Designing a minibinder against replication initiator protein A

A phenylalanine sits one residue from the end of the target chain, its aromatic ring carried on a loop beyond the last helix. The target is replication initiator protein A from Bacillaceae, and the binder is a 70-residue minibinder with two helices. Every structure here is a computed model, and every outcome is a prediction drawn from those models rather than a measurement.

Target sequence: MYESVEKRSSYFEVYYELFGNEKTKSLNSNGIILYSMMANQIGLSKRPENIKKYTDENGQVFILFTEFQAKQKLNISKGTFFKLKKELKKIGLIDYHEQIGKKNGISTPIYVTSFEHWKKRELYNRRIVDEMPDFS

Starting binder: MSAEDRAENERMKAQLLEELNRLVARLNRMILRRYREAKSEEERRKREEQLKALERYARRRYEVLKEIFP

A model of the two together, with the target as the first chain:
Amino acid sequence: MYESVEKRSSYFEVYYELFGNEKTKSLNSNGIILYSMMANQIGLSKRPENIKKYTDENGQVFILFTEFQAKQKLNISKGTFFKLKKELKKIGLIDYHEQIGKKNGISTPIYVTSFEHWKKRELYNRRIVDEMPDFS
Amino acid sequence: MSAEDRAENERMKAQLLEELNRLVARLNRMILRRYREAKSEEERRKREEQLKALERYARRRYEVLKEIFP
Repeated sequence: MYESVEKRSSYFEVYYELFGNEKTKSLNSNGIILYSMMANQIGLSKRPENIKKYTDENGQVFILFTEFQAKQKLNISKGTFFKLKKELKKIGLIDYHEQIGKKNGISTPIYVTSFEHWKKRELYNRRIVDEMPDFS
Repeated sequence: MSAEDRAENERMKAQLLEELNRLVARLNRMILRRYREAKSEEERRKREEQLKALERYARRRYEVLKEIFP
């Protein structure tokens, strides 16, 4: 659990572009909000009191976001949470490894790509597709 | 650009470079296989041109990558 100071007026940003972008609009409102909460939580992981706990061996900052948090904060079911999490990974807004097996008590780190860098990657991908030669 | 932005930029650039290298390796193997299996000089020449095109495409993708992730 993150160590935090309770605040009366917590908020997080949601980019309007997420609702109109051709690839991200396939998420419903819950998916867009879930991503936005995850992206905001990266800021908490980066705080001095948290960063040591939430940085992997490669120096990459991650979050832990559970189905319990999804129920508590978004009132979405376990099934909906895992469906949205999988869709977010498919779109490339988050990444994680499914290390399910029999390893109890091991939380799976979630890596979040900022929307600005995600847009840069999408721009790159679009440009290279248009320039691909015919190899048939 | 913050140190954090720069680090994310470099991670994404490295990931895209790795993806490009895998794609180029796969296409190179495919074109070389077709070159070895070619039954005419015309087809062999086509495969040689495809290898040159692959090299130009890879170089172009490196250029685009540097432009977007400077």

Residues numbered above 70 belong to the target, and lower numbers belong to the binder unless marked otherwise. That phenylalanine is Phe135, met at the start by Leu27, Ile31, Gln50 and Leu54. Leu16, Val64, Leu65 and Ile68 gather around Tyr124 on a target helix, while Glu8 hydrogen-bonds to Ser114 and His117. Each trial mutates the current lead, initially the starting binder, and is compared with it.

Trial 1. What happens with L27Y in the first helix and L65V in the second?

Result: The design ranks worse. Tyr27 keeps leucine's contact with Phe135 and also reaches Met132, while the shorter Val65 still touches Tyr124. Elsewhere, Glu19 gains a salt bridge to Arg121, and Glu8 loses its hydrogen bond to the Ser114 side chain. Valine may cover the ring less well, or tyrosine may crowd its neighbors, but the pair cannot be separated.

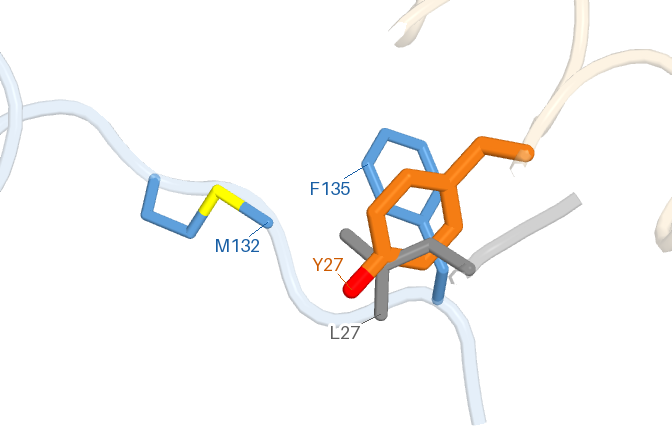
L27Y beside Met132 and Phe135, with the old side chain gray, the new one orange and target residues blue. Each close-up shows one of several predicted models, with close polar atoms joined by dashes; the text goes by what most predictions agree on, which may be fewer bonds.

Trial 2. How do M12W in the first helix and F69Y in the binder's terminal loop fare?

Result: The modelled interaction gets weaker. Trp12 retains methionine's contacts with His117 and Arg121 and adds Thr113, and Tyr69 lies against Lys120 as phenylalanine did. However, Glu8 loses its hydrogen bonds to Ser114 and His117. A bulky indole one helical turn away could be disturbing it.

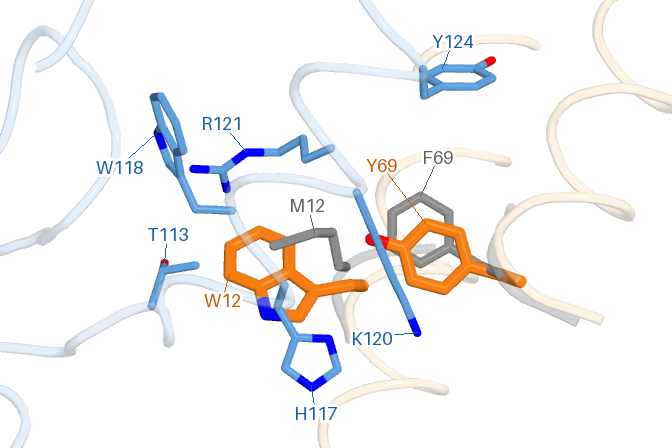
M12W and F69Y with Thr113, His117, Lys120 and Arg121.

Trial 3. What does Q50H, facing the target's tail from the second helix, do?

Result: The ranking stays about the same, and the mutation is not kept. Glutamine hydrogen-bonds to the backbone of Phe135 and Ser136, whereas histidine only rests against Phe135. Those bonds may be worth little at a chain end open to water, or ring contact may make up for them.

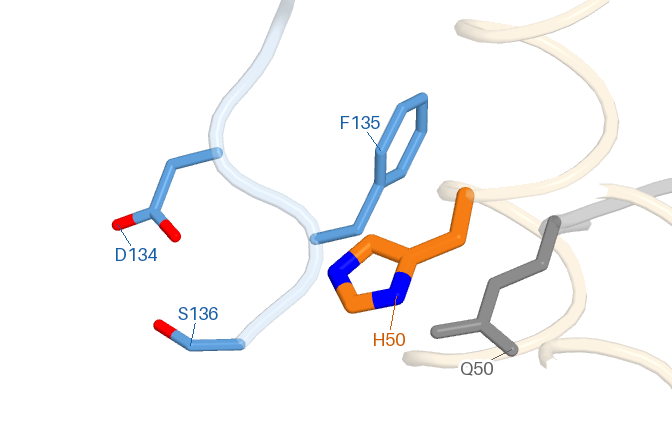
Q50H near Asp134, Phe135 and Ser136.

Trial 4. What follows from L16I in the first helix together with R47T in the second?

Result: This pair ranks worse. Leu16 spans Arg121 and Tyr124, but isoleucine, which branches closer to the backbone, reaches only Tyr124. Thr47 gives up arginine's hydrogen bond to the Ser136 backbone, and Glu8 loses its bond to His117. New contacts of Met12 with Thr113 and Arg61 with Tyr124 apparently do not compensate.

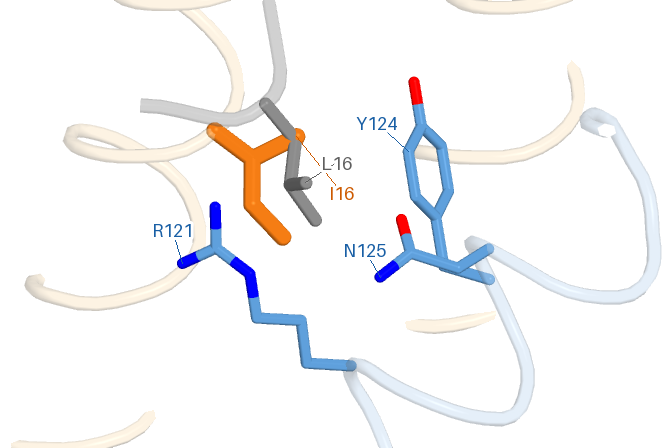
L16I beside Arg121, Tyr124 and Asn125.

Trial 5. How does the first helix respond to E4D and M12F?

Result: Predicted binding weakens. Asp4 preserves the salt bridge to the target's Lys46. Phe12 keeps His117 but trades Arg121 for Thr113, and Glu8 again loses its bond to His117. Both aromatic replacements at position 12 accompany a disturbed Glu8, suggesting that flexible methionine fits better, though neither is tested alone.

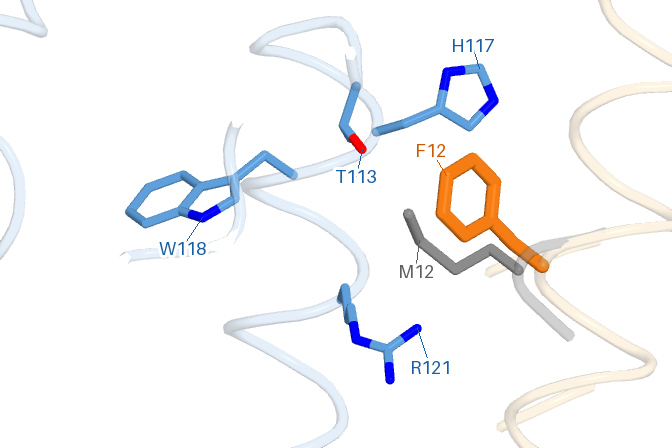
M12F among Thr113, His117 and Arg121.

Trial 6. What is the effect of E8S in the first helix with L65I in the second?

Result: The design ranks far worse. Ser8 still hydrogen-bonds to His117 but loses glutamate's packing against that ring and its bonds to the backbone and side chain of Ser114. Ile65 keeps the Tyr124 contact. Although Asn9 now bonds to His117 and Glu19 pairs with Arg121, serine's shorter reach is a plausible cause of the drop.

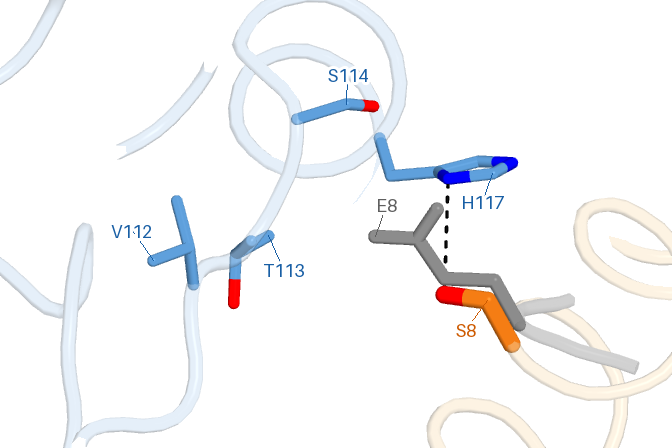
E8S near Thr113, Ser114 and His117.

Trial 7. Where do R11N in the first helix and F69I in the terminal loop leave the design?

Result: The modelled interaction gets much weaker. Arg11 lies against the target's Gln60, a contact the shorter asparagine cannot hold. Ile69 still meets Lys120, though without a flat ring to lay along it. Glu8 lets go of Ser114, and Arg61 rearranges, moving its bond to the Tyr124 backbone and pairing with Glu131. Either mutation could be responsible.

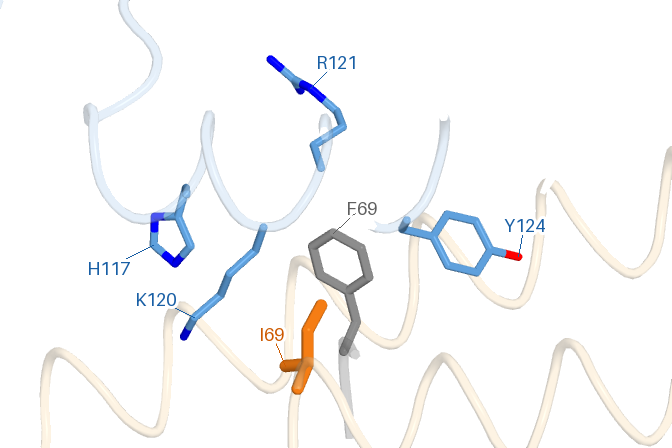
F69I with His117, Lys120, Arg121 and Tyr124.

Trial 8. What comes of I68Y, at the end of the second helix?

Result: The ranking is essentially unchanged, so Ile68 stays. Isoleucine contacts Lys120, Leu123 and Tyr124. Tyrosine keeps the latter two, adds Arg127 and meets Lys120 through a backbone hydrogen bond. Arg11 gains a bond to the target's Gln60 and Gln15 one to Arg121, while Glu8 loses its bond to His117. The position seems to have room for a ring without profiting from it.

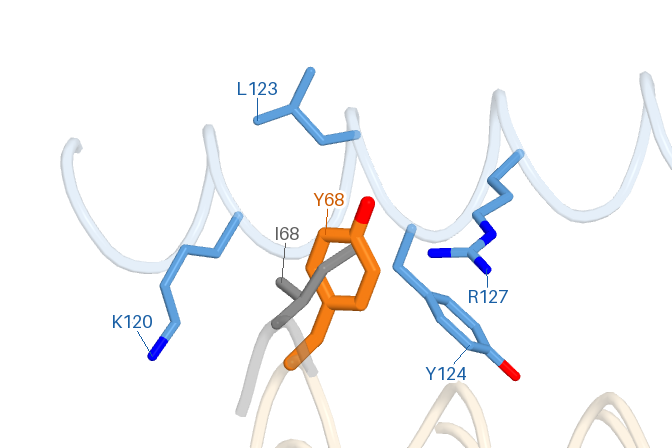
I68Y against Lys120, Leu123, Tyr124 and Arg127.

Trial 9. What do E8G and Q15N, both in the first helix, bring?

Result: They rank worse. Glycine has no side chain to bond with Ser114 or His117, and it tends to destabilize helices. Asn15 loses what was only a glancing contact with Arg121, and Asn9 picks up a bond to His117. Both shortenings at position 8 point toward glutamate, although the contacts do not explain why this drop is smaller than the one with serine.

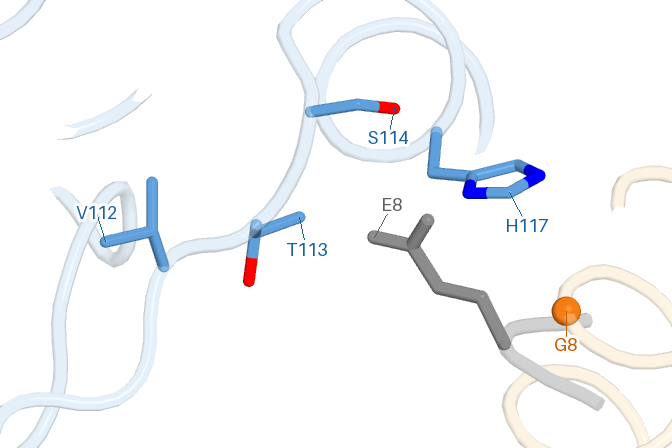
E8G near Thr113, Ser114 and His117.

Trial 10. What happens when N9S in the first helix is combined with Q50H?

Result: The design ranks better and becomes the current lead, carrying both mutations. Asn9 only grazes His117 and Lys120, whereas Ser9 makes a backbone hydrogen bond to His117. His50 again touches Phe135 without glutamine's hydrogen bonds, and Arg61 settles against Tyr124 and Arg127. Since Q50H alone makes little difference, N9S is the likelier contributor, perhaps because a small side chain lets the helix approach His117.

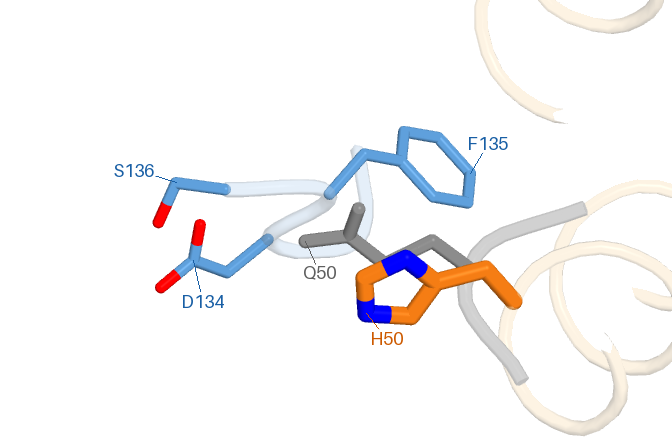
Q50H beside Asp134, Phe135 and Ser136.

Trial 11. How does the binder fare with L16N in its first helix and K46R in its second?

Result: It ranks far worse, and the model cannot place it on the target with confidence. In the current lead, Leu16 lies against Arg121 and Tyr124, and the binder's Lys46 bonds to the Ser136 backbone. No new contacts can be trusted. Putting a polar amide into a hydrophobic patch looks more disruptive than exchanging two positive residues, but that is an inference.

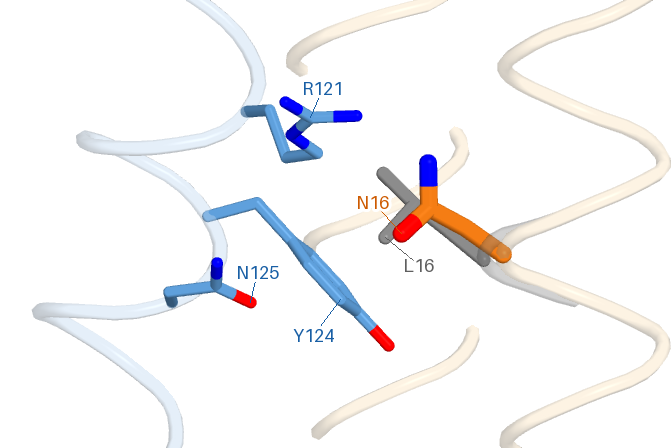
L16N with Arg121, Tyr124 and Asn125.

Trial 12. What does L20F, midway along the first helix, do?

Result: The modelled interaction gets stronger, and Phe20 joins the current lead. Leucine only brushes Tyr124, while the longer ring reaches Ile128, a natural hydrophobic partner. Arg61 meanwhile loses its contacts with Arg127 and Ile128 and its bond to the Tyr124 backbone. This single mutation suggests that a ring covers Ile128 better than arginine does.

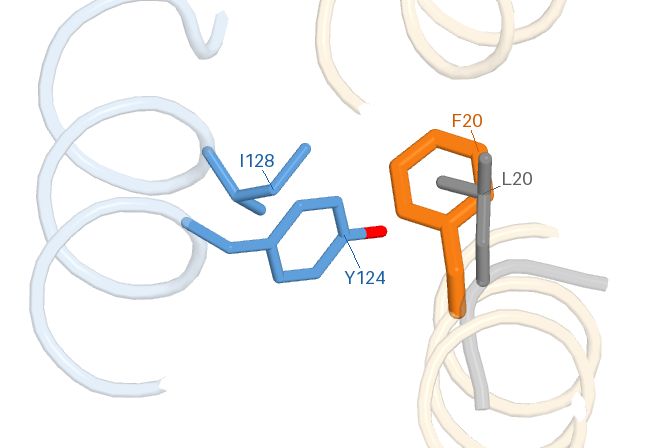
L20F near Tyr124 and Ile128.

Trial 13. What is the effect of D5S, near the start of the first helix?

Result: The design ranks about level, and Asp5 is retained. Aspartate and serine make the same backbone hydrogen bond to His117. A main-chain interaction can survive a change of side chain, and the negative charge here appears to matter little.

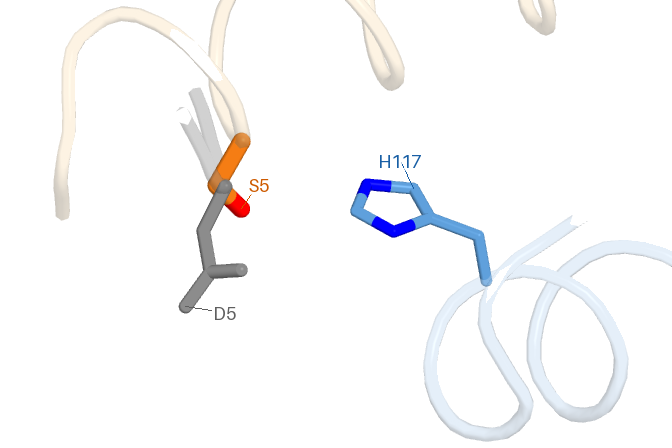
D5S beside His117.

Trial 14. What follows from R34Q in the first helix and F69E in the terminal loop?

Result: Predicted binding becomes much weaker. Gln34 loses arginine's hydrogen bond to the Phe135 backbone, though His50 gains one. Glu69 scarcely reaches Lys120 despite their opposite charges. Ile68 also loses Lys120, and Ser9 loses a bond to His117. The lysine's hydrocarbon stem may be better served by a ring than by a charge, although R34Q could share the cost.

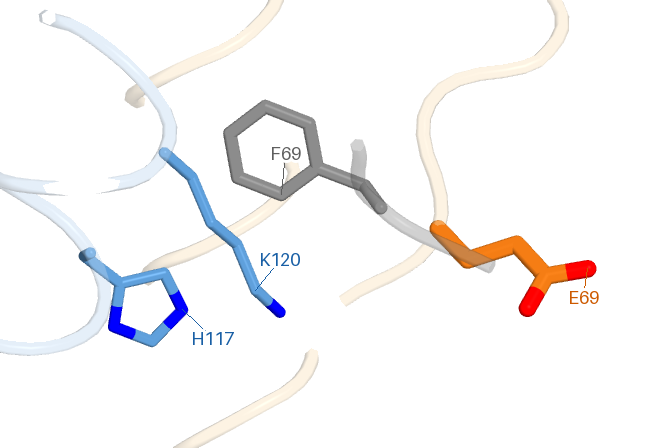
F69E near His117 and Lys120.

Trial 15. How do D5H and F20V, both in the first helix, compare with the current lead?

Result: They rank worse. His5 leans on His117 in place of the backbone hydrogen bond. Val20 falls short of Ile128 and only skims Tyr124, and Arg61 returns to Ile128. This fits the idea that position 20 needs reach, though the histidine may contribute too.

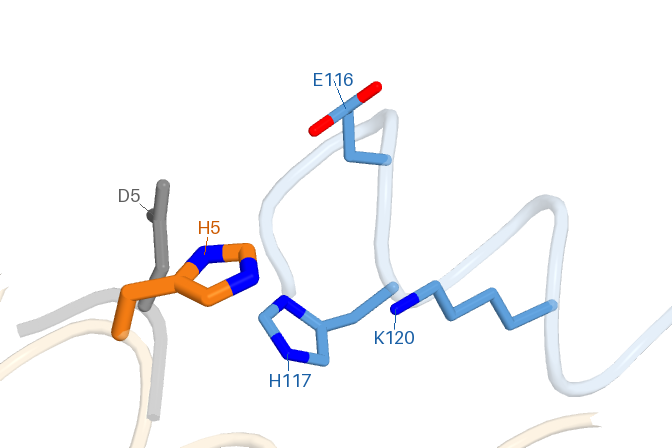
D5H with Glu116, His117 and Lys120.

Trial 16. What comes of A7E in the first helix and R61M in the second?

Result: The modelled interaction gets stronger, and both mutations enter the current lead. Neither alanine nor glutamate at position 7 holds a target contact. Arg61 by now has only a faint contact with Tyr124, whereas Met61 nestles among Tyr124, Arg127, Ile128 and Glu131. A flexible, uncharged chain plausibly suits this partly hydrophobic surface next to a positive arginine, although an indirect effect of Glu7 is not excluded.

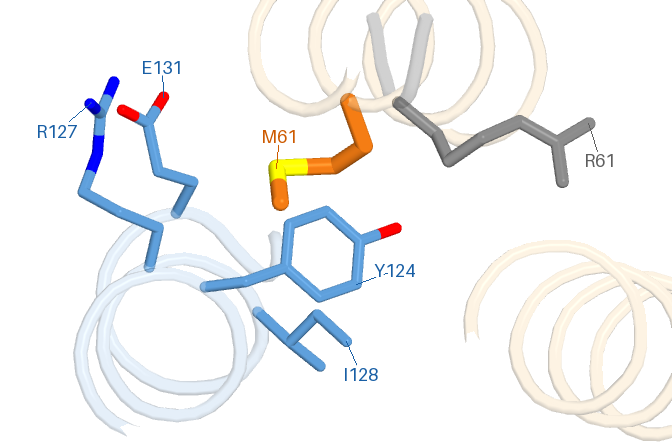
R61M among Tyr124, Arg127, Ile128 and Glu131.

Trial 17. What do S9D and L23Y, both in the first helix, bring?

Result: The design ranks worse. Ser9 bonds to His117 through backbone and side chain. Asp9 keeps only the side-chain bond and adds a salt bridge to Lys120, while Tyr23 touches Met132 as leucine does. Glu8 loses its bonds to Ser114 and His117, so the new salt bridge may come at the expense of a more useful network next door.

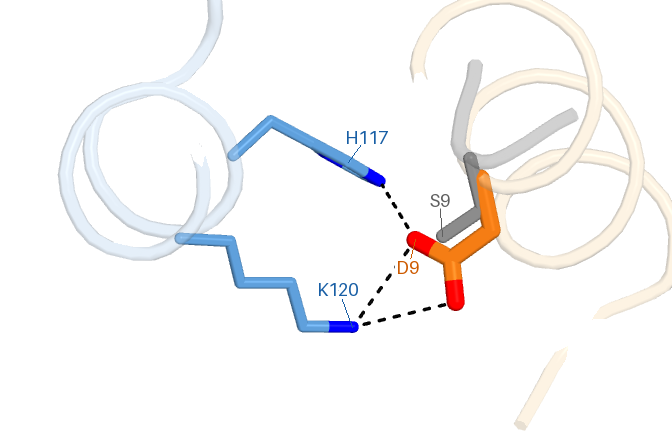
S9D beside His117 and Lys120.

Trial 18. What happens with A53L, in the middle of the second helix?

Result: It ranks far worse. Ala53 sits against Pro133, but with leucine the binder shifts on the target and position 53 holds no lasting contact. Even distant Ser9 loses its backbone bond to His117. The likely reading is that a methyl group fits against the proline and leucine does not.

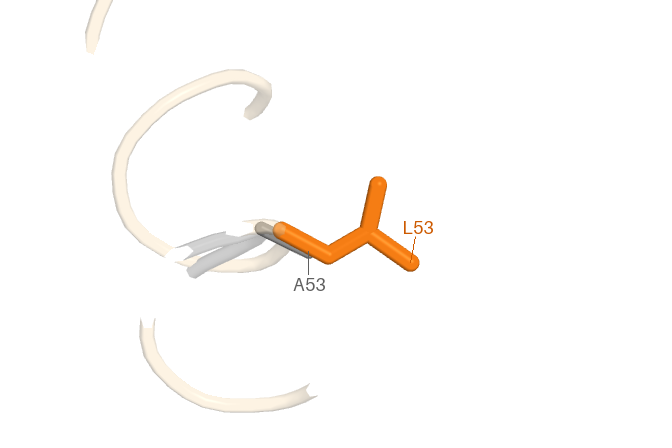
A53L, with the old binder laid onto the new pose and no target residue close enough to draw.

Trial 19. Where do E4K and L16F, both in the first helix, leave the design?

Result: The modelled interaction gets much weaker. Lys4 replaces the salt bridge to the target's Lys46 with a like charge that hardly makes contact. Phe16 keeps Arg121 and Tyr124 and adds Lys120, and Glu19 pairs with Arg121. Yet Glu8 loses Ser114, and Ser9 loses its backbone bond to His117. Charge repulsion, extra bulk or both may unseat this end of the helix.

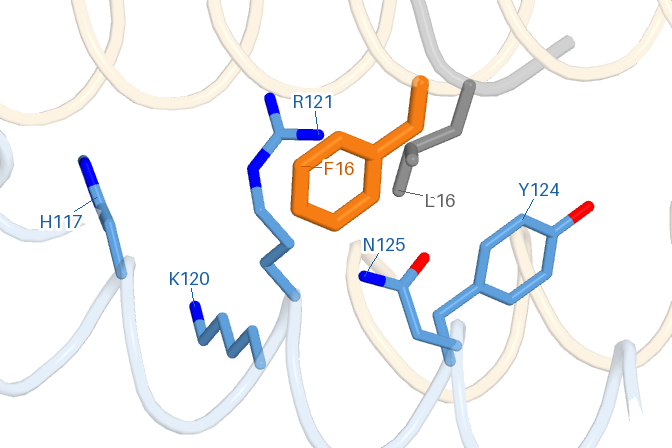
L16F among Lys120, Arg121 and Tyr124.

The best design overall comes from trial 16 and carries A7E, N9S, L20F, Q50H and R61M. It ranks far better than the starting binder, and its interface is predicted with confidence.

Final binder: MSAEDREESERMKAQLLEEFNRLVARLNRMILRRYREAKSEEERRKREEHLKALERYARRMYEVLKEIFP

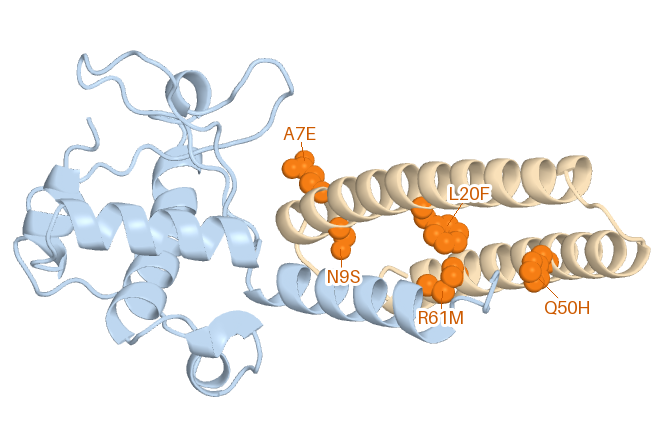
The final complex, with the target pale blue, the binder pale orange and side chains that differ from the start as orange spheres.

For this target, the predictions favor hydrophobic cover along the helix that bears Tyr124: leucine at binder position 16, phenylalanine at 20 against Ile128, and methionine at 61, supported by Val64, Leu65 and Ile68. Near His117 they favor glutamate at 8 to reach Ser114, serine at 9 and flexible methionine at 12, with Phe69 along Lys120. An acidic residue at 4 faces the target's Lys46, and Arg11 meets its Gln60. Along the tail, Leu27, Ile31, His50 and Leu54 surround Phe135, Arg34 bonds to its backbone, and Tyr57 and a small Ala53 meet Pro133. Positions 5, 50 and 68 each tolerate some change.

The predictions disfavor bulk at 53. Less certainly, because these mutations come in pairs, they also disfavor rings at 12, short side chains at 8 or 20, a positive charge at 4, and replacing Leu16 or Phe69. An added contact or salt bridge tends not to pay when the hydrogen bonds around Ser114 and His117 are lost with it.